The binder covered a surface of strands and loops on a lipid/polyisoprenoid-binding YceI-like domain-containing protein from Roseivirga, where aromatic and aliphatic side chains lay among threonines and charged residues. The binder was an antibody Fv. All structures and binding effects described here were inferred by computation, and none was observed experimentally.

Target sequence: MKSSNTSLKVILTLVMLSFAVSCGSGNSESSNSDRPFNPVGKWEYKVTTDVSYGEIDISKSGNTFKAVMTTEVFGTLDLMNLKIEENVLTADLDVGGTPAIIKCEFDGDDFTGAVVAGETTFPMVGQRAGD

Starting design: VH: EVQLQQSGPELVKPGASVKMSCKASGYTFTRHTMHWVKQKPGQGLEWIGYIDTDDGDTKYNEKFKGKATLTSDKSSSTAYMELSSLTSEDSAVYYCARGGGLDYWGQGTLVTVSA VL: DIVMTQSPATLSVTPGDRVSLSCRASQSVLIFLHWYRQKSHESPRLLIKYAKILESGIPSRFSGSGSGSDFTLSINSVEPEDVGVYYCQNSVNGRVTFGSGTKLEIK

Structure prediction before any mutation:
Amino acid sequence: MKSSNTSLKVILTLVMLSFAVSCGSGNSESSNSDRPFNPVGKWEYKVTTDVSYGEIDISKSGNTFKAVMTTEVFGTLDLMNLKIEENVLTADLDVGGTPAIIKCEFDGDDFTGAVVAGETTFPMVGQRAGD
Amino acid sequence: EVQLQQSGPELVKPGASVKMSCKASGYTFTRHTMHWVKQKPGQGLEWIGYIDTDDGDTKYNEKFKGKATLTSDKSSSTAYMELSSLTSEDSAVYYCARGGGLDYWGQGTLVTVSA
Amino acid sequence: DIVMTQSPATLSVTPGDRVSLSCRASQSVLIFLHWYRQKSHESPRLLIKYAKILESGIPSRFSGSGSGSDFTLSINSVEPEDVGVYYCQNSVNGRVTFGSGTKLEIK
């Protein structure tokens, strides 16, 4: 049978599924987003399902990014294996002994994202903290 | 101190509707969801749904879709639940409780549907 | 939907006893499990959050353990004021599920 675009469709499906799973309703209405993105700084977030608040503090150490997440219950969590590519942040977390991942999609001074632990997703929204 | 003050008991007829309130104090109302829980006399706890008090978004237990309607008013720090098309199965105490951890509870609103 | 199963349904004890109450989830809920006590004619009160974190103001005789699908609430030395119904609760993706409860009573 002709293969043509089977591999491409599978790749696009996996990519779209990855973004959908990681970002929830994460496709923001981007407009005027032609400026270079700089993730460094403090970001305030809300976990939308249980309305808990915290901060993500992104800094640059040498040539690599570092980030620390401050939570209401579990204190300060380091974002491990942190990758920031274009406007997407991914990292690993240890939440009270439970492995989790975080993925955030930034749009200017806002972001949408989620923390995923096992089969559980904690959707988040956030914005850059004021000075 | 965190307090959730619920409206008083309701005695209503089958087929009517009732709207009860839960007034929050002692914390920032928009930084916590408000959940509602049903408890029939002598029975366990049954989750109805929640409202995100910041943006008004809601989530319901499927059993209560069409039965319960959750709203809130930021300016008065008050959450509301309306129950429609009441039957004797709706006779219960209804609690509001704060956040997904349900760390603070109101005193409950007794609804009695007289058949 | 996640089903939370509590056992035993009723537990009759003598003051001073060490007791354990079981809560099992039909699928893993990781650490997202909470414990409440409801005394007669009162609202439920949060005792333990996230499986093992003691809520402020709750006596240290209460403790929680477990993760995944098997959880335990322990009372080191039961006091008469501990009479009531104990519920476990899971909150995942905004949904809340309660167990059927364990009634603790004094002999």

Numbering is sequential along each chain; binder residues are marked VH or VL, and unmarked residues belong to the target. Initially, VH lay against Val51 and Tyr53 and formed salt bridges to Lys46, while VL covered Val73, Phe74 and the region around Phe122.

## Variant 1: CDR-H1 and CDR-L1

VH T33A with VL F32K was predicted to bind more weakly than the starting design. VH Thr33 had rested against Val51, and VL Phe32 against Phe122. The variant could not be placed reliably, but exchanging an aromatic partner of Phe122 for a charged lysine may have contributed to the loss.

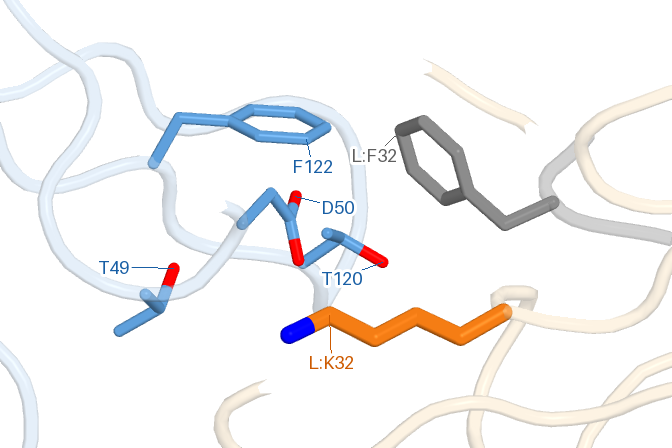
VL F32K near Thr120 and Phe122, with the old side chain gray, the new one orange and target residues blue. Dashes in these pictures mark polar contacts in a single prediction; a bond that most other predictions lack is treated as absent in the text.

## Variant 2: CDR-L2

VL Y50H alone was predicted to diminish binding. The tyrosine had covered Val73 and Phe74, and no dependable arrangement emerged with histidine. A smaller, more polar ring probably suited this hydrophobic loop less well.

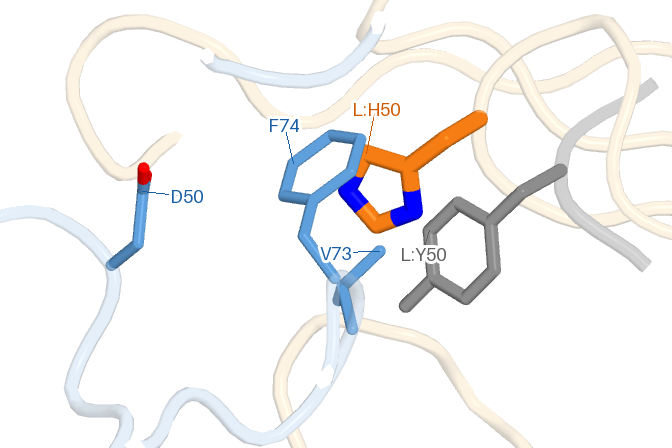
VL Y50H beside Asp50, Val73 and Phe74.

## Variant 3: CDR-H3 and CDR-L3

Combining VH G99A with VL G94R gave a predicted loss, leaving the starting design in place. VH Gly99 had made no consistent contact, and VL Gly94 had only grazed Thr49. The new contacts were uncertain, although replacing glycines could have crowded the interface or restricted either loop's backbone.

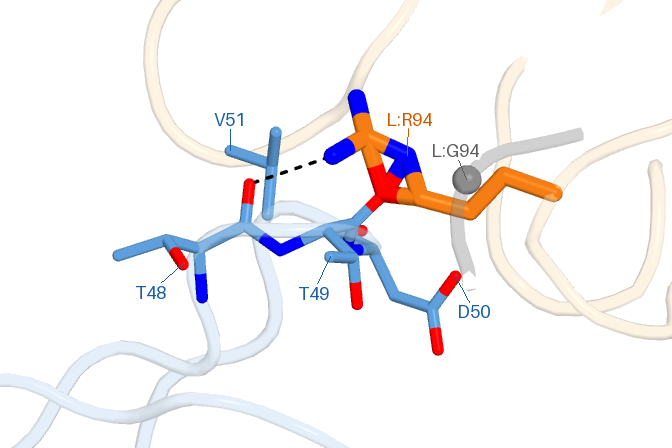
VL G94R with Thr48, Thr49, Asp50 and Val51.

## Variant 4: adjacent CDR-H1 positions

The variant carrying VH H32K and VH T33A was predicted to bind far more tightly and became the best design so far. Whereas VH His32 had scarcely reached Val51, the lysine formed a salt bridge with Glu72. VH Ala33 preserved the packing on Val51 with a smaller side chain.

The binder also shifted. VH Tyr50 gained a hydrogen bond to the Thr49 backbone, VH Asp55 replaced VH Asp54 as a salt-bridge partner of Lys46, and VL Asn93 lost its hydrogen bond to the Thr121 backbone. The new charge pair and the repositioning offered plausible explanations, but neither substitution was tested alone.

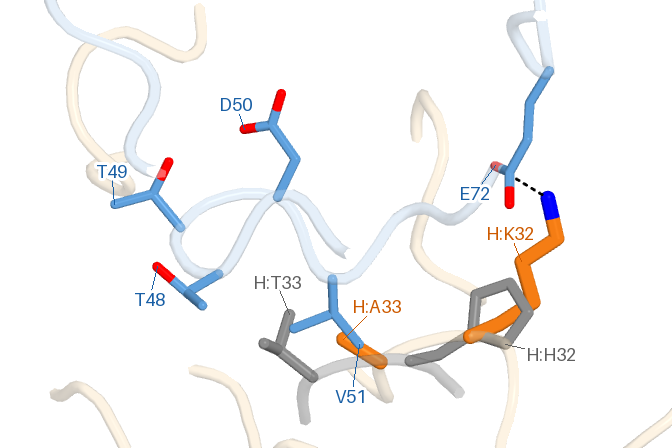
VH H32K and VH T33A near Asp50, Val51 and Glu72.

## Variant 5: CDR-H3 and CDR-L3

Together, VH G100N and VL V92L were predicted to boost binding, and both were carried forward. VH Asn100 lay against Asp50, where glycine had lacked a steady contact. VL Val92 had only brushed Thr120, whereas the longer leucine reached Phe122, which VL Leu30 now also met. Fuller burial of that ring and the added VH contact may both have helped.

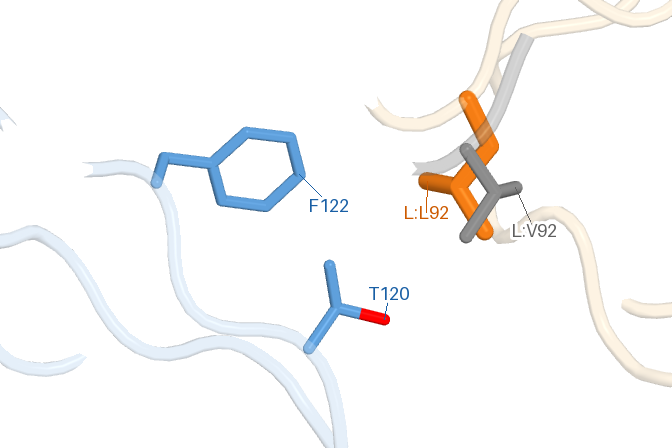
VL V92L beside Thr120 and Phe122.

## Variant 6: two CDR-L1 positions

Predicted binding was much weaker with VL L30E and VL F32W. VL Leu30 had contacted Ala117 and Phe122, and VL Phe32 had also adjoined Phe122. The variant had no well-defined placement. A carboxylate would be costly to bury in this nonpolar cluster, and tryptophan may have been too bulky.

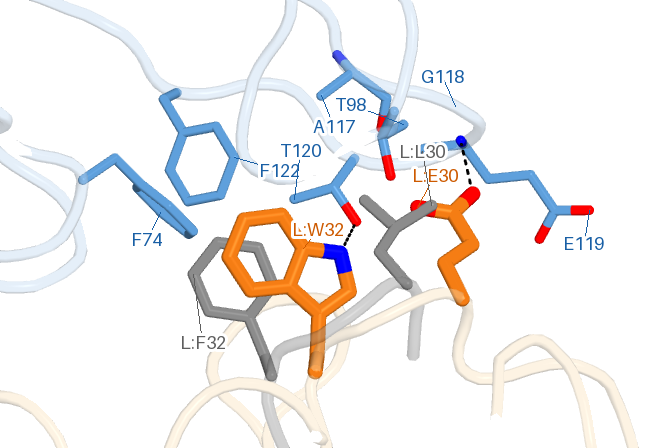
VL L30E and VL F32W near Ala117, Thr120 and Phe122.

## Variant 7: CDR-H1 and CDR-L1

VH T30K with VL L30D was predicted to be severely damaging. VH Thr30 had made only marginal contact with Tyr53, while VL Leu30 had packed against Ala117 and Phe122. New contacts could not be assigned with confidence. A second large loss with an acid at VL position 30 suggested that negative charge was unwelcome there, although both variants carried another substitution.

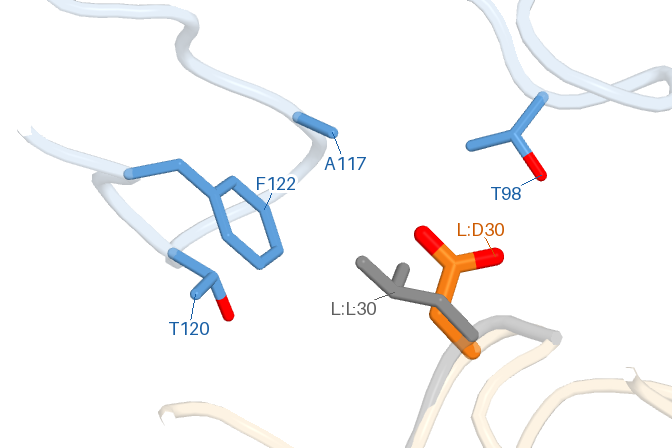
VL L30D near Thr98, Ala117 and Phe122, with the variant superimposed on the earlier design's pose.

## Variant 8: CDR-H2

The single substitution VH D54W produced a large predicted loss. By this stage the aspartate only skimmed Tyr53, and the tryptophan variant gave no reliable complex, so the contacts did not explain the result. Added bulk, or less negative charge near Lys46, might have been responsible.

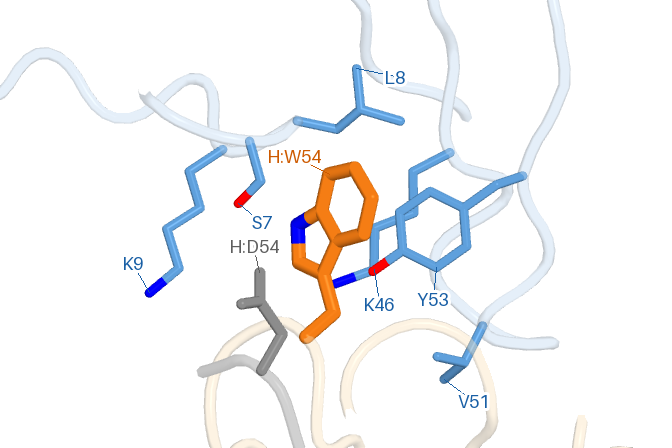
VH D54W near Lys46, Val51 and Tyr53, with the variant superimposed on the earlier design's pose.

## Variant 9: CDR-L3

VL N93L was predicted to be advantageous and joined the best design so far. The asparagine, having already lost its hydrogen bond, had sat loosely beside Thr49, Asp50 and the stretch from Thr120 to Phe122. Leucine packed against Thr49, Thr120 and Phe122. The gain belonged to this substitution alone, probably because a nonpolar side chain better matched the aromatic ring and threonine methyl groups.

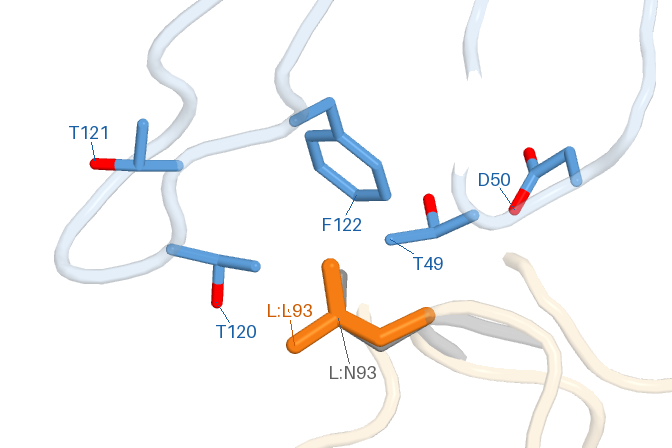
VL N93L among Thr49, Thr120 and Phe122.

## Variant 10: CDR-H2

VH Y50D was predicted to be tolerated, with little change in binding, and was not retained. The tyrosine had contacted Val51 and hydrogen-bonded to the Thr49 backbone, whereas aspartate made no persistent contact. VH Lys59 took over bonding to that backbone, which may have compensated.

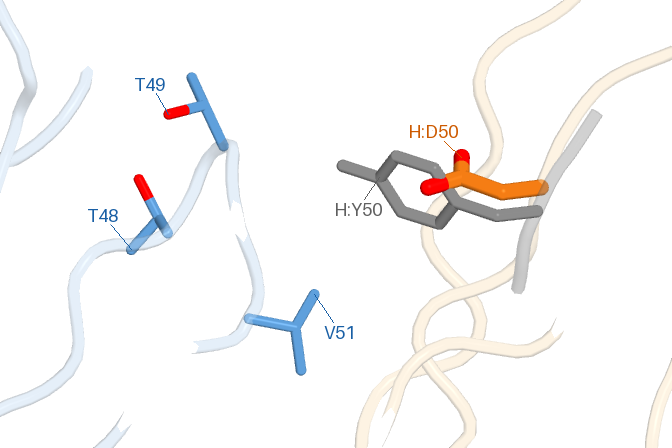
VH Y50D with Thr48, Thr49 and Val51.

## Variant 11: CDR-L1 and CDR-L3

With VL L30V and VL L92Q, predicted binding was weaker. Both leucines had lain against Phe122; VL Val30 instead met Thr98, and VL Gln92 hardly reached Glu119 and Thr120. VL Leu93 also lost its packing on Thr120 and Phe122. New contacts from VL Phe32 to Ala117 and Thr120 apparently did not offset the thinner cover around Phe122.

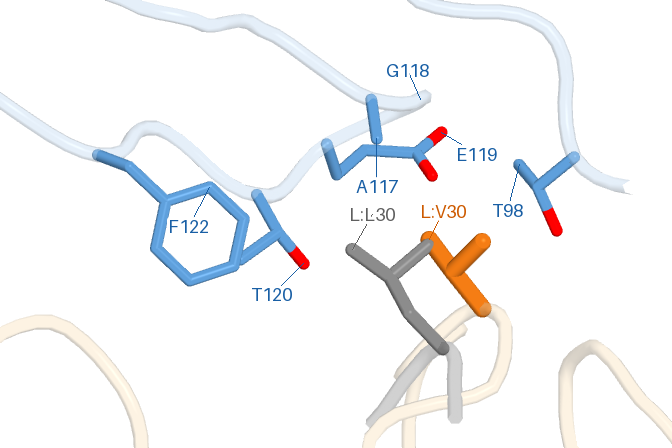
VL L30V near Thr98, Ala117, Thr120 and Phe122.

## Variant 12: CDR-H1 and CDR-L1

Introducing VH A33L and VL L30F was predicted to diminish binding. VH Leu33 still met Val51, but VH Asp52 no longer did, and both the VH Tyr50 hydrogen bond to Thr49 and the VH Asp55 salt bridge to Lys46 disappeared. VL Phe30 lay against Thr98, Ala117 and Thr120 instead of Phe122. Either larger side chain may have disturbed the fit.

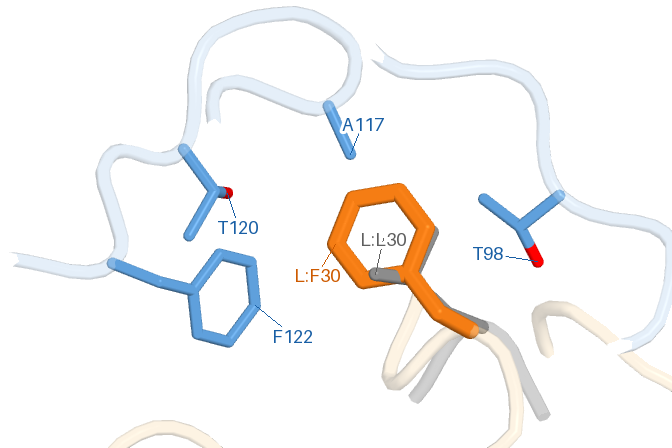
VL L30F beside Thr98, Ala117, Thr120 and Phe122.

## Variant 13: CDR-L1 and CDR-L3

A large predicted loss followed VL I31P and VL L92F. Proline kept the isoleucine's contact with Phe74, but VL position 92 switched from Phe122 to Thr120, and VL Leu30 also left Phe122. Uncovering that ring was a plausible cause, whether through proline's backbone constraint or phenylalanine's bulk.

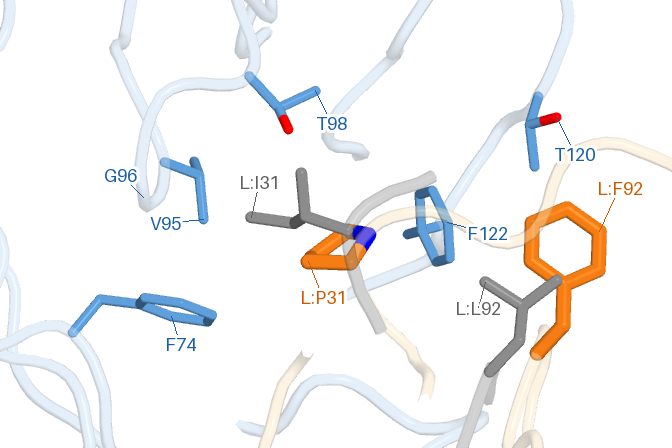
VL I31P and VL L92F near Phe74, Thr120 and Phe122.

## Variant 14: CDR-L2 and CDR-L3

The combination of VL I53V and VL G94K was predicted to bind far more weakly. VL Ile53 had packed against Phe74, but the shorter valine only grazed it and Val73. VL Lys94 rested on Thr49, which glycine had merely brushed along with Asp50. Reduced packing on Phe74 may have mattered, as may the loss of a glycine also replaced in variant 3.

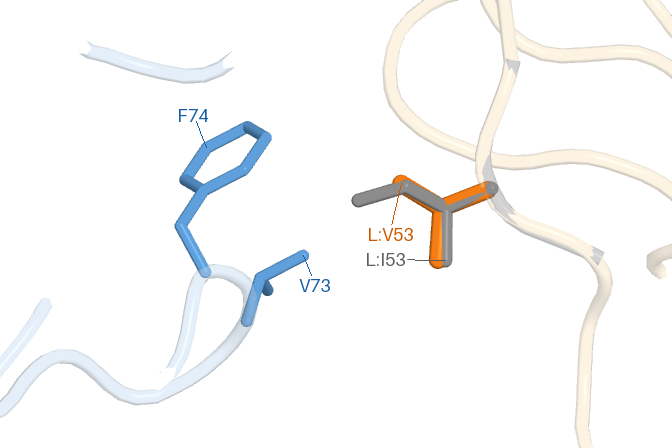
VL I53V beside Val73 and Phe74, with the old binder superimposed on the new pose.

## Variant 15: CDR-H2 and CDR-L1

VH D54E with VL L30I left predicted binding essentially unchanged, and neither was kept. Glutamate, like aspartate, made only glancing contact with Tyr53. VL Ile30 retained Phe122 and added Thr98 and Thr120. Conserving both the charge and the hydrophobic contact probably explained the tolerance.

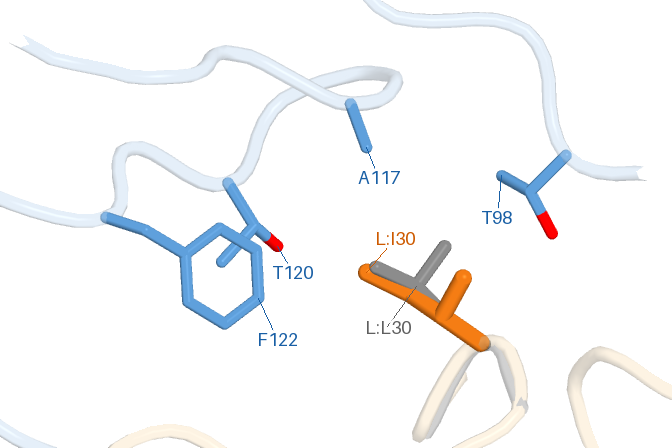
VL L30I with Thr98, Thr120 and Phe122.

## What the predictions favored

Variant 9 was the best design overall and was predicted to bind far more tightly than the starting design, with a confidently modelled interface. It carried VH H32K, T33A and G100N, together with VL V92L and N93L.

Final design: VH: EVQLQQSGPELVKPGASVKMSCKASGYTFTRKAMHWVKQKPGQGLEWIGYIDTDDGDTKYNEKFKGKATLTSDKSSSTAYMELSSLTSEDSAVYYCARGNGLDYWGQGTLVTVSA VL: DIVMTQSPATLSVTPGDRVSLSCRASQSVLIFLHWYRQKSHESPRLLIKYAKILESGIPSRFSGSGSGSDFTLSINSVEPEDVGVYYCQNSLLGRVTFGSGTKLEIK

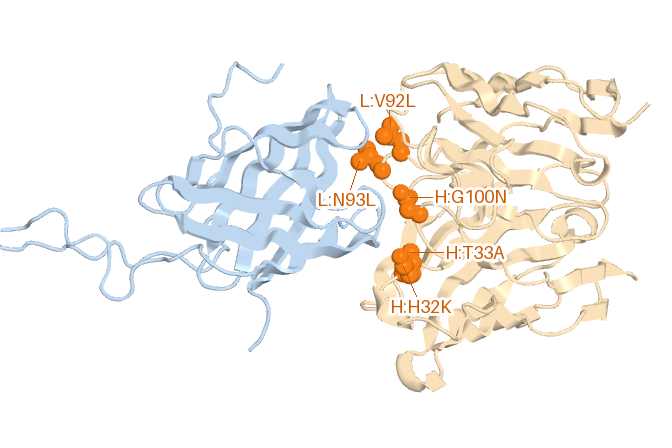
The final complex, with the target pale blue, the binder pale orange and side chains differing from the start as orange spheres.

In VL, the predictions favored hydrophobic enclosure of two target phenylalanines. Phe122 was best served by VL Phe32, leucines at VL 92 and 93, and leucine or isoleucine at VL 30. Phe74 was covered by VL Ile31, Tyr50 and Ile53.

In VH, they favored complementary charges around a small residue: VH Lys32 opposite Glu72, VH Asp52 and Asp55 opposite Lys46, and VH Ala33 against Val51. VH Arg31 and Asn100 added packing on the target's Tyr53 and Asp50, respectively, while VH Tyr50 appeared replaceable.

The predictions argued directly against histidine at VL 50 and tryptophan at VH 54. Paired substitutions argued more tentatively against charged or polar residues around Phe122, larger rings that abandoned it for neighboring residues, and long basic side chains in place of VL Gly94.